The antibody Fv covered a patch of helices and loops on a YkgJ family cysteine cluster protein from Desulfovibrio, where aromatic and aliphatic side chains lay among charged ones.

Target sequence: MAGDVAADTKAHRYHNRRLERALPGLDLLLDAFAVVDCGVAQAIAHRSQAPACGPNCYQCCIQPIPVTPLEILGLRMFVQQELAPASAVRQALAAGFAQFLGDAATLGAACPFLHEGRCAAYPVRPMACRRFIVFETPCARGEDPTQTRPLHVLQPGQECLQAALRLTLSWYSERYPLPAQPSAADAQAFFRSVTTVLQAVPWAHYA

Starting Fv: VH: EVQLVESGGGLIQPGGSLRLSCVVSGFTVSNNVMSWIRQAPGKGLEWVSVIYPGGFTAYADSVKGRFTISRDSSQNTLYLQMNSLRAEDTAVYYCARDGEGFDAWGQGTLVTVSS VL: DIQMTQSPSPLSASVGDRVTITCQASQDIYDELNWYQQKPGKAPKLLIHDAKYLQAGVPSRFSGSGSGTDFTFTISSLQPEDIATYYCQQSKRYRRTFGGGTKVEIK

Structure prediction before any mutation:
């Protein structure tokens, strides 16, 4: 079971050769996503229940979504190169920026990639979105199941998240004052220090 | 409408201190990557400092140890504390939002460091 | 730090001319280069991000190209309102650096 992680990681990976060659670090990011997805799949397999989350479940999209700089870059490039310029999604992103960041802009507005009940950027969605899985029943409107029913929320091993983030370190060490092989504690502090909220990014610039 | 308004510039002697403010409307300072950029009279643009929502800060070597970037979420304001000022710090100082490029700028405030 | 070298500086052209400005980085910055326009007494305005993507509302006569270390900014048909200083800027490293600027003037 544990020996299948590396093979299963390859099977979970989104592939986009054109973008990977054009954008340095996209290959690292997609590899990191695959590691997270594989670890999540294994954590789900150790449970007796199927996840309640599905393609049309979007209650987590109305919560602040933590994102790192490389994840923002991946989302931006996906918008620029994989979504048609006149598409409804790109037009909604332009409008969603104004809606989210207007006069009384606050965190907690719907994710700007939420379109008709679906994530328009699903292949490149952040690690936070991949790791949040709920069992038993879908999230109720406004529910935070980590408070109301924490035993129904997936508890993925921290090892796969840390392994995934470490795959991206070379992209960060090239760009930030980060040593090539930081300690686990220093890496975690760094990632927290550069993390922002997805909804606060000015997505209208990319639409 | 996005608006950034700098203030706090003026004439000061070498060794002095100034605090620049940038009051923002139309977006939340503490949720955005924010920078200070300066331009000496007749010269080009020079990046000075950045602050990230998560707390990462950085400085140009020419100002490190003398300047401190900070923000106040309740007032939606970005600050630059400038200590031990030198003649070469004379410039117009801009605050800007960094959205993969500086996509929103203030009008600038002039700092003149002269005997 | 990544040094950015612009040429020419300055540049004189006639209305209707094709104007080309180049920017060279001291190391590979992939496509992480931005272009700004600055008119006298005004703040810079972002025109192009990541080498080739125009900001909303920027006229289509402006374009950018390049990757790696060599980048080009083009105005396909110079208009009187395009008289300004143009700057390139790399966003690969957290320490952003700008080119020295290219002042575009009418002959």
């Amino acid at each position: 079971m544990a020996g299948d992680v590396a093979a299963d990681t390859k099977a979970h990976r989104y592939h986009n050769r054109r973008l990977e060659r054009a954008l340095p670090g996209l290959d690292l990011l997609l590899d990191a996503f695959a590691v997270v997805d594989c670890g999540v799949a294994q954590a789900i397999a150790h449970r007796s229940q199927a996840p309640a989350c599905g393609p049309n479940c979007y209650q987590c999209c109305i919560q602040p979504i933590p994102v790192t700089p490389l994840e923002i870059l991946g989302l931006r490039m996906f918008v620029q190169q994989e979504l048609a310029p006149a598409s409804a999604v790109r037009q909604a992103l332009a409008a969603g920026f104004a809606q989210f960041l207007g006069d009384a802009a606050t965190l907690g507005a719907a994710c700007p990639f939420l379109h008709e009940g679906r994530c328009a950027a699903y292949p490149v969605r952040p690690m936070a979105c991949r790791r949040f899985i709920v069992f038993e029943t879908p999230c109720a409107r406004g529910e935070d199941p980590t408070q109301t029913r924490p035993l129904h929320v997936l508890q993925p091993g921290q090892e796969c998240l840390q392994a995934a983030l470490r795959l991206t370190l070379s992209w960060y060490s090239e760009r930030y004052p980060l040593p090539a092989q930081p300690s686990a504690a220093d890496a975690q502090a760094f990632f927290r220090s550069v993390t922002t909220v997805l909804q606060a990014v000015p997505w209208a610039h990319y639409a | 409408e996005v608006q950034l308004v700098e203030s706090g510039g003026g004439l000061i002697q070498p060794g002095g201190s100034l605090r620049l403010s940038c009051v923002v409307s139309g977006f939340t300072v503490s949720n955005n990557v924010m920078s200070w950029i300066r331009q000496a009279p007749g010269k080009g643009l020079e990046w000075v400092s950045v602050i990230y929502p998560g707390g990462f800060t950085a400085y140009a070597d020419s100002v490190k140890g003398r300047f401190t970037i900070s923000r106040d979420s309740s007032q939606n304001t970005l600050y630059l504390q400038m200590n031990s000022l030198r003649a070469e710090d004379t410039a117009v100082y801009y605050c800007a939002r960094d959205g993969e490029g500086f996509d929103a700028w203030g009008q600038g405030t002039l700092v003149t460091v002269s005997s | 730090d990544i040094q950015m070298t612009q040429s020419p500086s300055p540049l004189s052209a006639s209305v209707g001319d094709r104007v080309t400005i180049t920017c060279q980085a001291s190391q590979d910055i992939y496509d992480e280069l931005n272009w700004y326009q600055q008119k006298p007494g005004k703040a810079p305005k972002l025109l192009i991000h990541d080498a080739k993507y125009l900001q909303a509302g920027v006229p289509s006569r402006f374009s950018g190209s390049g990757s790696g270390t060599d980048f080009t900014f083009t105005i396909s048909s110079l208009q009187p309102e395009d008289i300004a200083t143009y700057y390139c800027q790399q966003s690969k490293r957290y320490r952003r650096t700008f080119g020295g600027g290219t002042k575009v003037e009418i002959k």

H: and L: mark the binder's heavy and light chains, target residues have no prefix, and numbering is sequential along each chain. Initially, CDR-H1 and CDR-H2 lay along Ser193 to Thr196, CDR-L3 followed Glu174 to Pro177, and CDR-H3 faced Arg76, His205 and Tyr206. Every structure and outcome here was computed, and no binding was measured. Each round compared one substitution with the parent, the best design up to that point.

Round 1 tested H:Phe56Val in CDR-H2. Of the two, parent and variant, the better predicted binder was the parent, by far. The phenylalanine had rested against Tyr176, Pro177, Ser193 and Val194, with a backbone hydrogen bond to Ser193. The variant could not be placed reliably, perhaps because short, beta-branched valine could not span this largely nonpolar patch.

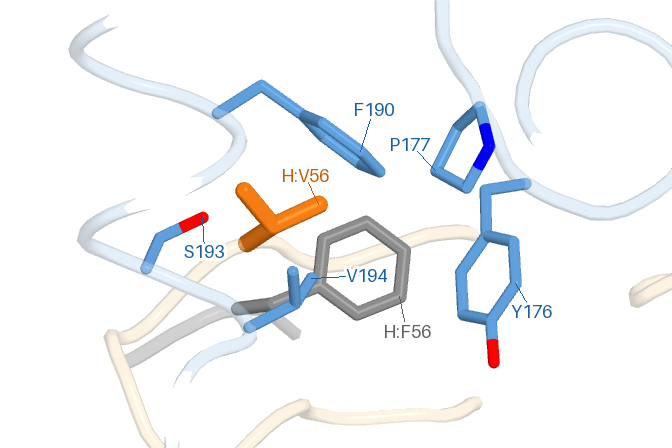
H:Phe56Val near Tyr176, Pro177 and Val194, with the old side chain gray, the new one orange and target residues blue. Throughout, dashed lines are the polar contacts of just the one model drawn; the text goes by what most predictions agree on, which may be fewer bonds.

In round 2, H:Glu100Gln in CDR-H3 gave higher predicted affinity than the parent. Glutamate had formed a salt bridge with Arg76 and touched Tyr206; glutamine kept Tyr206 and reached Leu73. Hydrogen bonds from the H:Gly99 backbone to Tyr206 and from L:Arg93 to Glu174 disappeared. Since L:Asp50 already paired with Arg76, a second acid may not have repaid the cost of shedding its water. This variant became the parent.

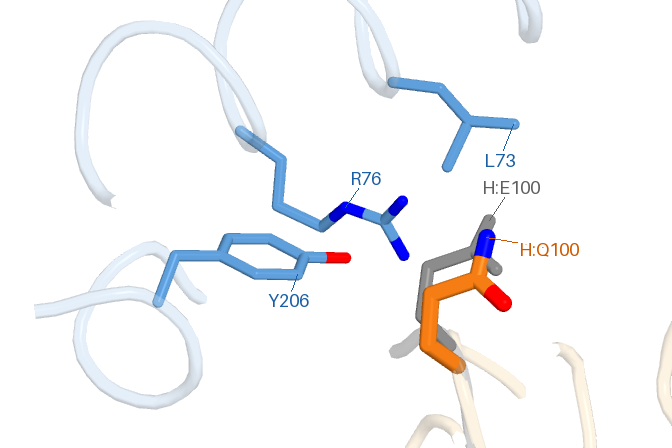
H:Glu100Gln with Leu73, Arg76 and Tyr206.

By the model's reckoning, the L:Glu32Trp variant of round 3 was a much weaker binder than the parent. This CDR-L1 glutamate had formed a salt bridge with Arg175, and without it no dependable pose emerged. Lost charge pairing, the bulk of the indole, or both could have been responsible.

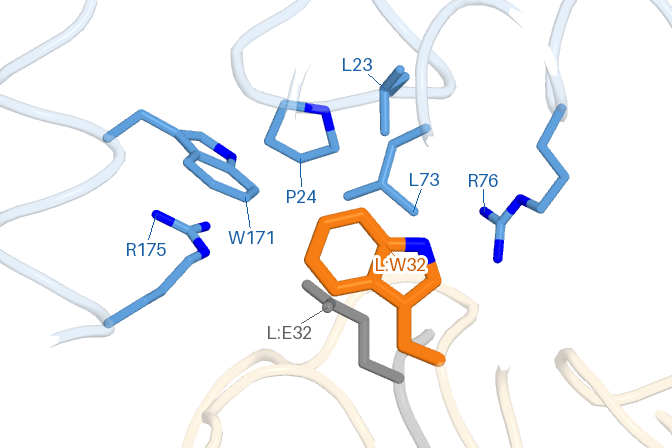
L:Glu32Trp with Arg76, Trp171 and Arg175.

The binder bearing L:Tyr94Lys, in round 4, badly underperformed the parent in the prediction. The CDR-L3 tyrosine had lain against Tyr176 and Pro177 while its backbone hydrogen-bonded to that of Arg175. The modelled complex became uncertain, suggesting that a flexible, charged chain was a poor replacement for a flat ring there.

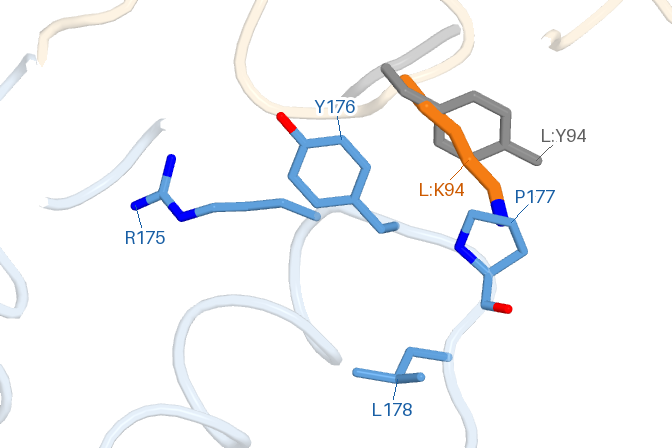
L:Tyr94Lys laid onto the parent's pose, with Arg175, Tyr176 and Pro177.

Swapped into the parent in round 5, H:Phe56Asn impaired predicted binding. Of the phenylalanine's partners, asparagine touched only Ser193, although H:Tyr52 and H:Ala58 picked up Pro177. Hydrogen bonds from H:Tyr52 to Tyr176, H:Gly55 to Ser193 and L:Tyr30 to Glu174 were lost. A small polar amide probably covered the nonpolar patch too poorly.

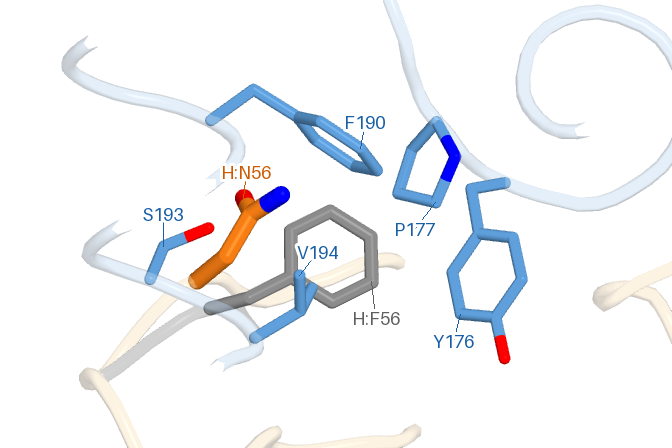
H:Phe56Asn with Tyr176, Pro177, Ser193 and Val194.

Round 6 evaluated H:Tyr52Phe in CDR-H2, and the computed verdict was a large loss. The ring stayed against Tyr176 and Val194, but the hydrogen bond to Tyr176 went with the hydroxyl. The pose shifted, separating H:Phe56 from Tyr176 and L:His49 from Tyr206. The hydroxyl may have helped to orient the Fv.

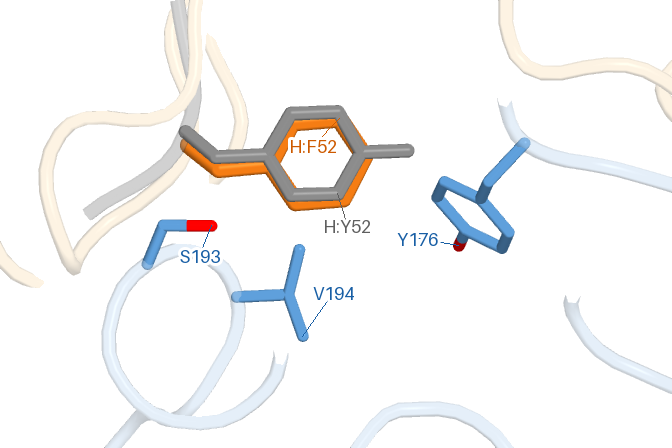
H:Tyr52Phe with Tyr176, Ser193 and Val194.

Between the parent and round 7's H:Phe56Leu variant, the better predicted binder was the variant. Leucine kept Pro177, gave up Tyr176, Ser193 and Val194, and reached Phe190, while H:Gly99 regained its hydrogen bond to Tyr206. It apparently offered the nonpolar reach that valine and asparagine lacked, and fitted better than a rigid ring. The three hydrogen bonds lost in round 5 were lost here too, so the H:Tyr52 bond to Tyr176 could not by itself explain round 6. This variant became the parent, carrying H:Gln100 and H:Leu56.

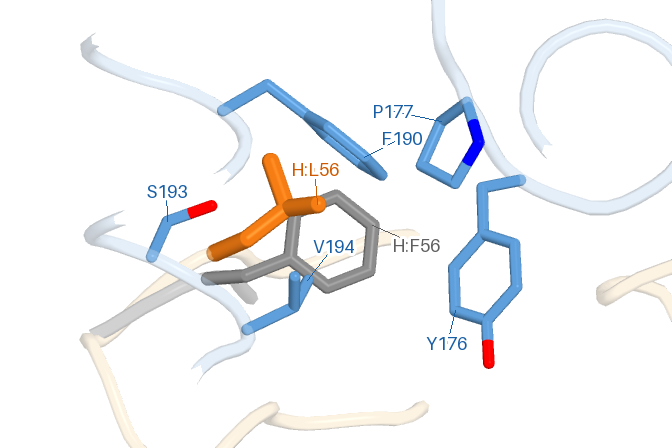
H:Phe56Leu with Tyr176, Pro177 and Phe190.

Round 8 repeated L:Tyr94Lys on the new parent, and predicted affinity was far lower. Again the variant found no convincing placement. Leucine at H:56, although also touching Pro177, evidently could not compensate for removing the tyrosine from Tyr176 and Pro177.

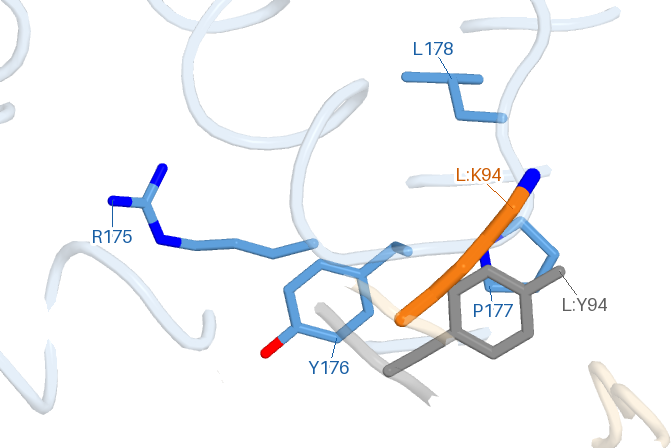
L:Tyr94Lys with Arg175, Tyr176, Pro177 and Leu178.

In round 9, the model rated H:Pro53His in CDR-H2 a much weaker binder than the parent. Histidine touched Thr196 as proline had, and H:Gln100 gained contact with Tyr206. However, H:Asn31 lost its backbone hydrogen bond to Thr196, and H:Arg97 lost both its packing against Pro202 and its hydrogen bond to His205. Proline's compact, rigid ring may have let the neighbouring loops sit close to the target.

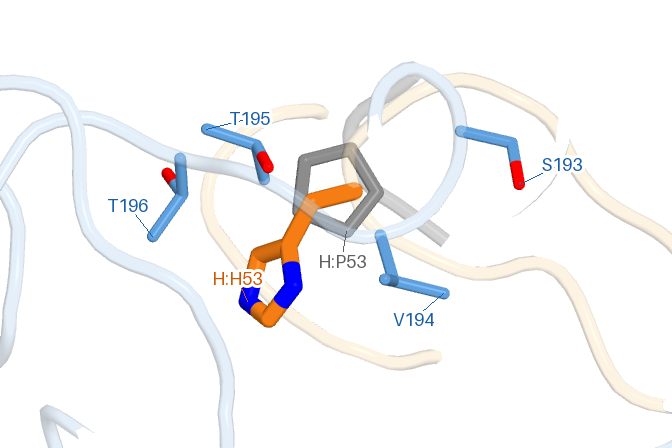
H:Pro53His with Val194, Thr195 and Thr196.

Carrying L:Tyr94Asp, the round 10 binder was predicted to perform far below the parent. No trustworthy complex was obtained. With either charge giving the same result, the likelier cause was loss of the ring against Tyr176 and Pro177.

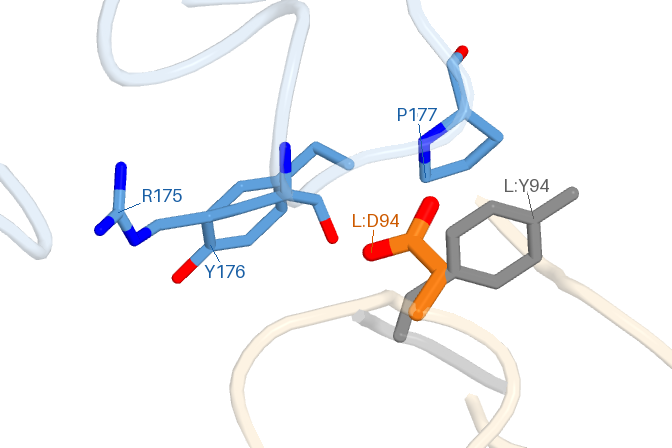
L:Tyr94Asp laid onto the parent's pose, with Arg175, Tyr176 and Pro177.

Introduced in round 11, H:Gly99Leu in CDR-H3 left predicted binding about the same. The glycine backbone had hydrogen-bonded to Arg76 and Tyr206. Leucine instead leaned on Pro202 and His205, while L:Tyr53 came away from Gln80. New packing seemed roughly to offset the lost contacts, and glycine was kept.

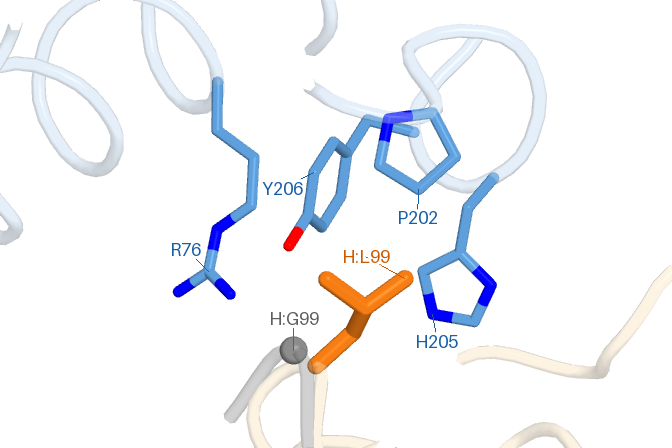
H:Gly99Leu with Arg76, Pro202, His205 and Tyr206.

Round 12 assessed L:Arg93Lys in CDR-L3, with a neutral computed verdict. Arginine had lain against Glu174 and hydrogen-bonded to its backbone, whereas lysine only grazed Glu174 and Arg175. Those arginine contacts seemed to contribute little, at least with the positive charge preserved. The parent was unchanged.

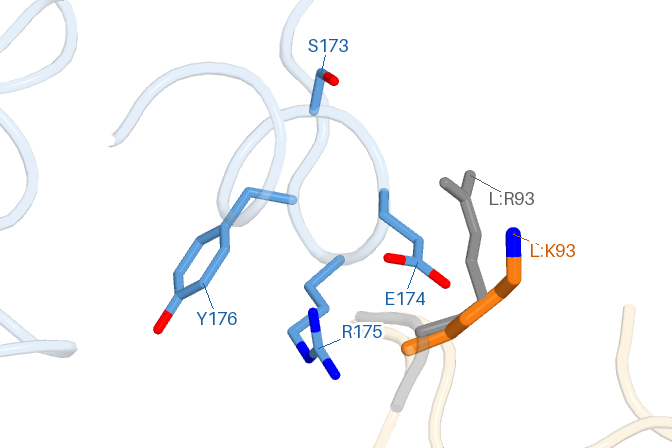
L:Arg93Lys with Glu174 and Arg175.

Round 13 set L:Tyr30Arg in CDR-L1 against the parent, and the better predicted binder was the parent. Both side chains touched Pro24. H:Gln100 gained contact with Arg76 and Tyr206, but the H:Gly99 bond to Tyr206 and the L:Tyr53 contact with Gln80 vanished. An aromatic face may have suited the proline better, though the contacts gave no clear explanation.

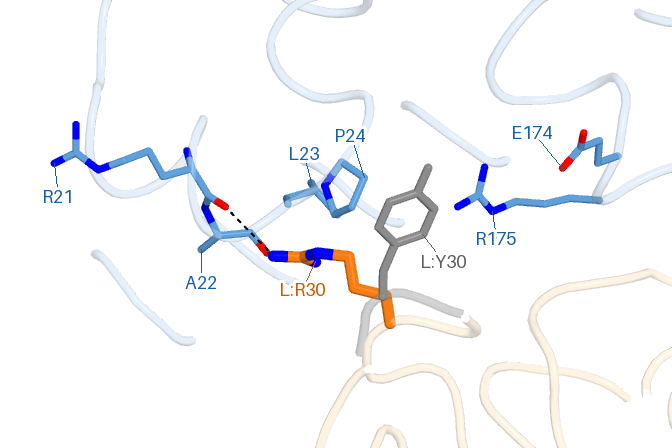
L:Tyr30Arg with Pro24, Glu174 and Arg175.

For L:Tyr94Gly, in round 14, predicted affinity was far lower than the parent's. Glycine could in principle have kept the backbone hydrogen bond to Arg175, yet the pose was unresolved. Because glycine added neither charge nor bulk, this strengthened the inference that the tyrosine side chain itself was needed.

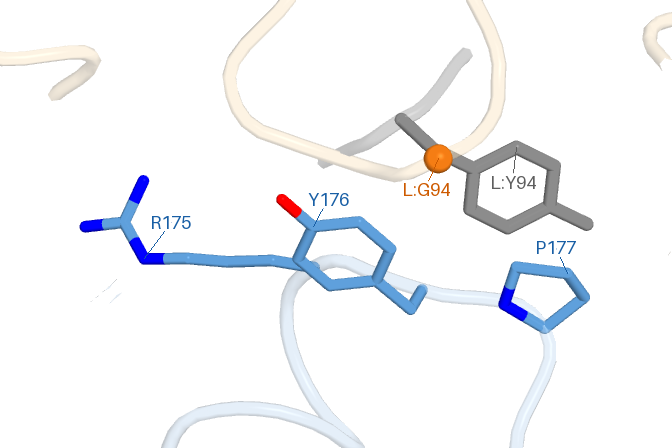
L:Tyr94Gly with Arg175, Tyr176 and Pro177.

As modelled in round 15, H:Asn32Tyr in CDR-H1 made a weaker binder than the parent. Asparagine had only brushed Ala200 and Pro202; tyrosine settled against Pro202, and the Fv moved. H:Gly55 and H:Leu56 gained backbone hydrogen bonds to Ser193, but H:Asn31 and H:Pro53 let go of Thr196, and H:Tyr52 of Val194. The larger ring seemed to win its contact at the expense of a better overall fit.

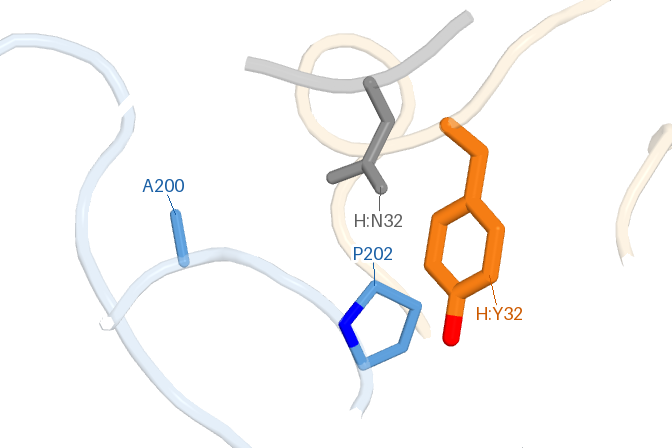
H:Asn32Tyr with Ala200 and Pro202.

The binder bearing H:Gln100Arg, in round 16, was predicted to perform like the parent. Arginine kept the Leu73 contact but brought positive charge close to Arg76 and Arg175, while H:Asn32 gained a hydrogen bond to the Ala200 backbone. That gain may have balanced some repulsion. Both glutamine and arginine reached Leu73, which appeared more useful than glutamate's salt bridge. Glutamine stayed.

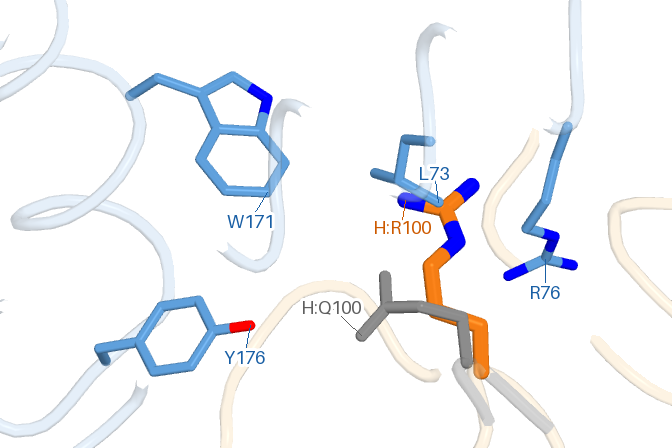
H:Gln100Arg with Leu73, Arg76 and Trp171.

Placed in the parent in round 17, H:Pro53Tyr severely impaired predicted binding. Tyrosine extended proline's Thr196 contact to Val194 and Thr195, and H:Gln100 again touched Tyr206. As with histidine, however, H:Asn31 lost its bond to Thr196 and H:Arg97 left Pro202 and His205. Extra local contact apparently could not repay the disturbance from replacing proline with a larger ring.

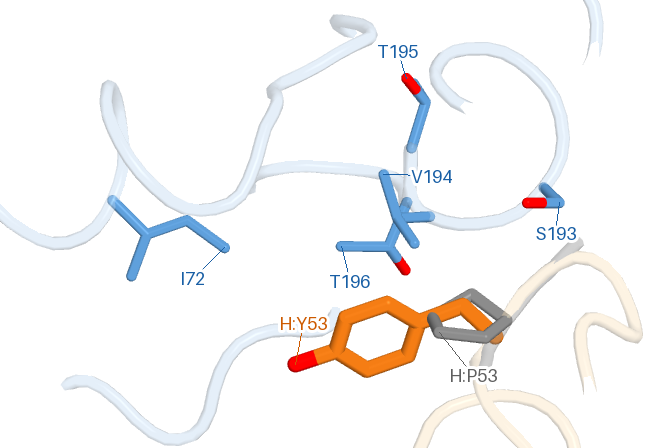
H:Pro53Tyr with Val194, Thr195 and Thr196.

The best design overall was the round 7 variant, combining H:Glu100Gln and H:Phe56Leu. It was predicted to bind far better than the starting Fv, with a confidently modelled interface.

Final Fv: VH: EVQLVESGGGLIQPGGSLRLSCVVSGFTVSNNVMSWIRQAPGKGLEWVSVIYPGGLTAYADSVKGRFTISRDSSQNTLYLQMNSLRAEDTAVYYCARDGQGFDAWGQGTLVTVSS VL: DIQMTQSPSPLSASVGDRVTITCQASQDIYDELNWYQQKPGKAPKLLIHDAKYLQAGVPSRFSGSGSGTDFTFTISSLQPEDIATYYCQQSKRYRRTFGGGTKVEIK

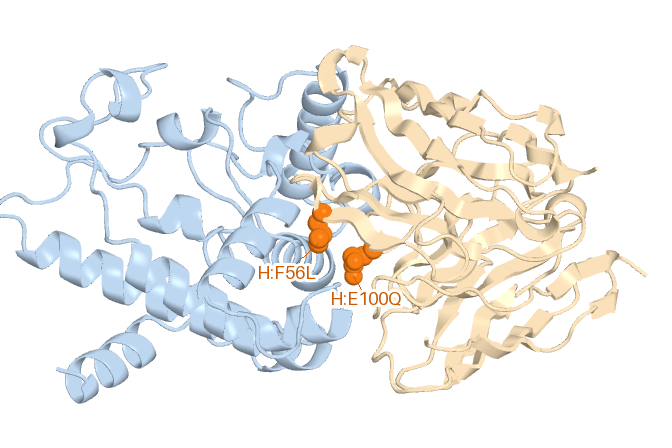
The final complex, with the target pale blue, the binder pale orange and the side chains that differ from the start as orange spheres.

The predictions favored a binder that covered Tyr176 and Pro177 with well-fitted rings and nonpolar side chains: tyrosine at L:94, tyrosine with its hydroxyl at H:52, and leucine at H:56 reaching Phe190. They also favored proline at H:53 against Thr196, glutamate at L:32 opposite Arg175, tyrosine at L:30 on Pro24, and glutamine or arginine at H:100 beside Leu73, leaving L:Asp50 to pair with Arg76. Leucine at H:99 and lysine at L:93 were tolerated without benefit. The changes to avoid, as modelled, were charged residues or glycine at L:94, short or polar side chains at H:56, phenylalanine at H:52, arginine at L:30, a return to glutamate at H:100, and bulky aromatics at H:32, H:53 or L:32. At H:32 and H:53 in particular, preserving the seating on Thr196 appeared to matter more than adding contacts.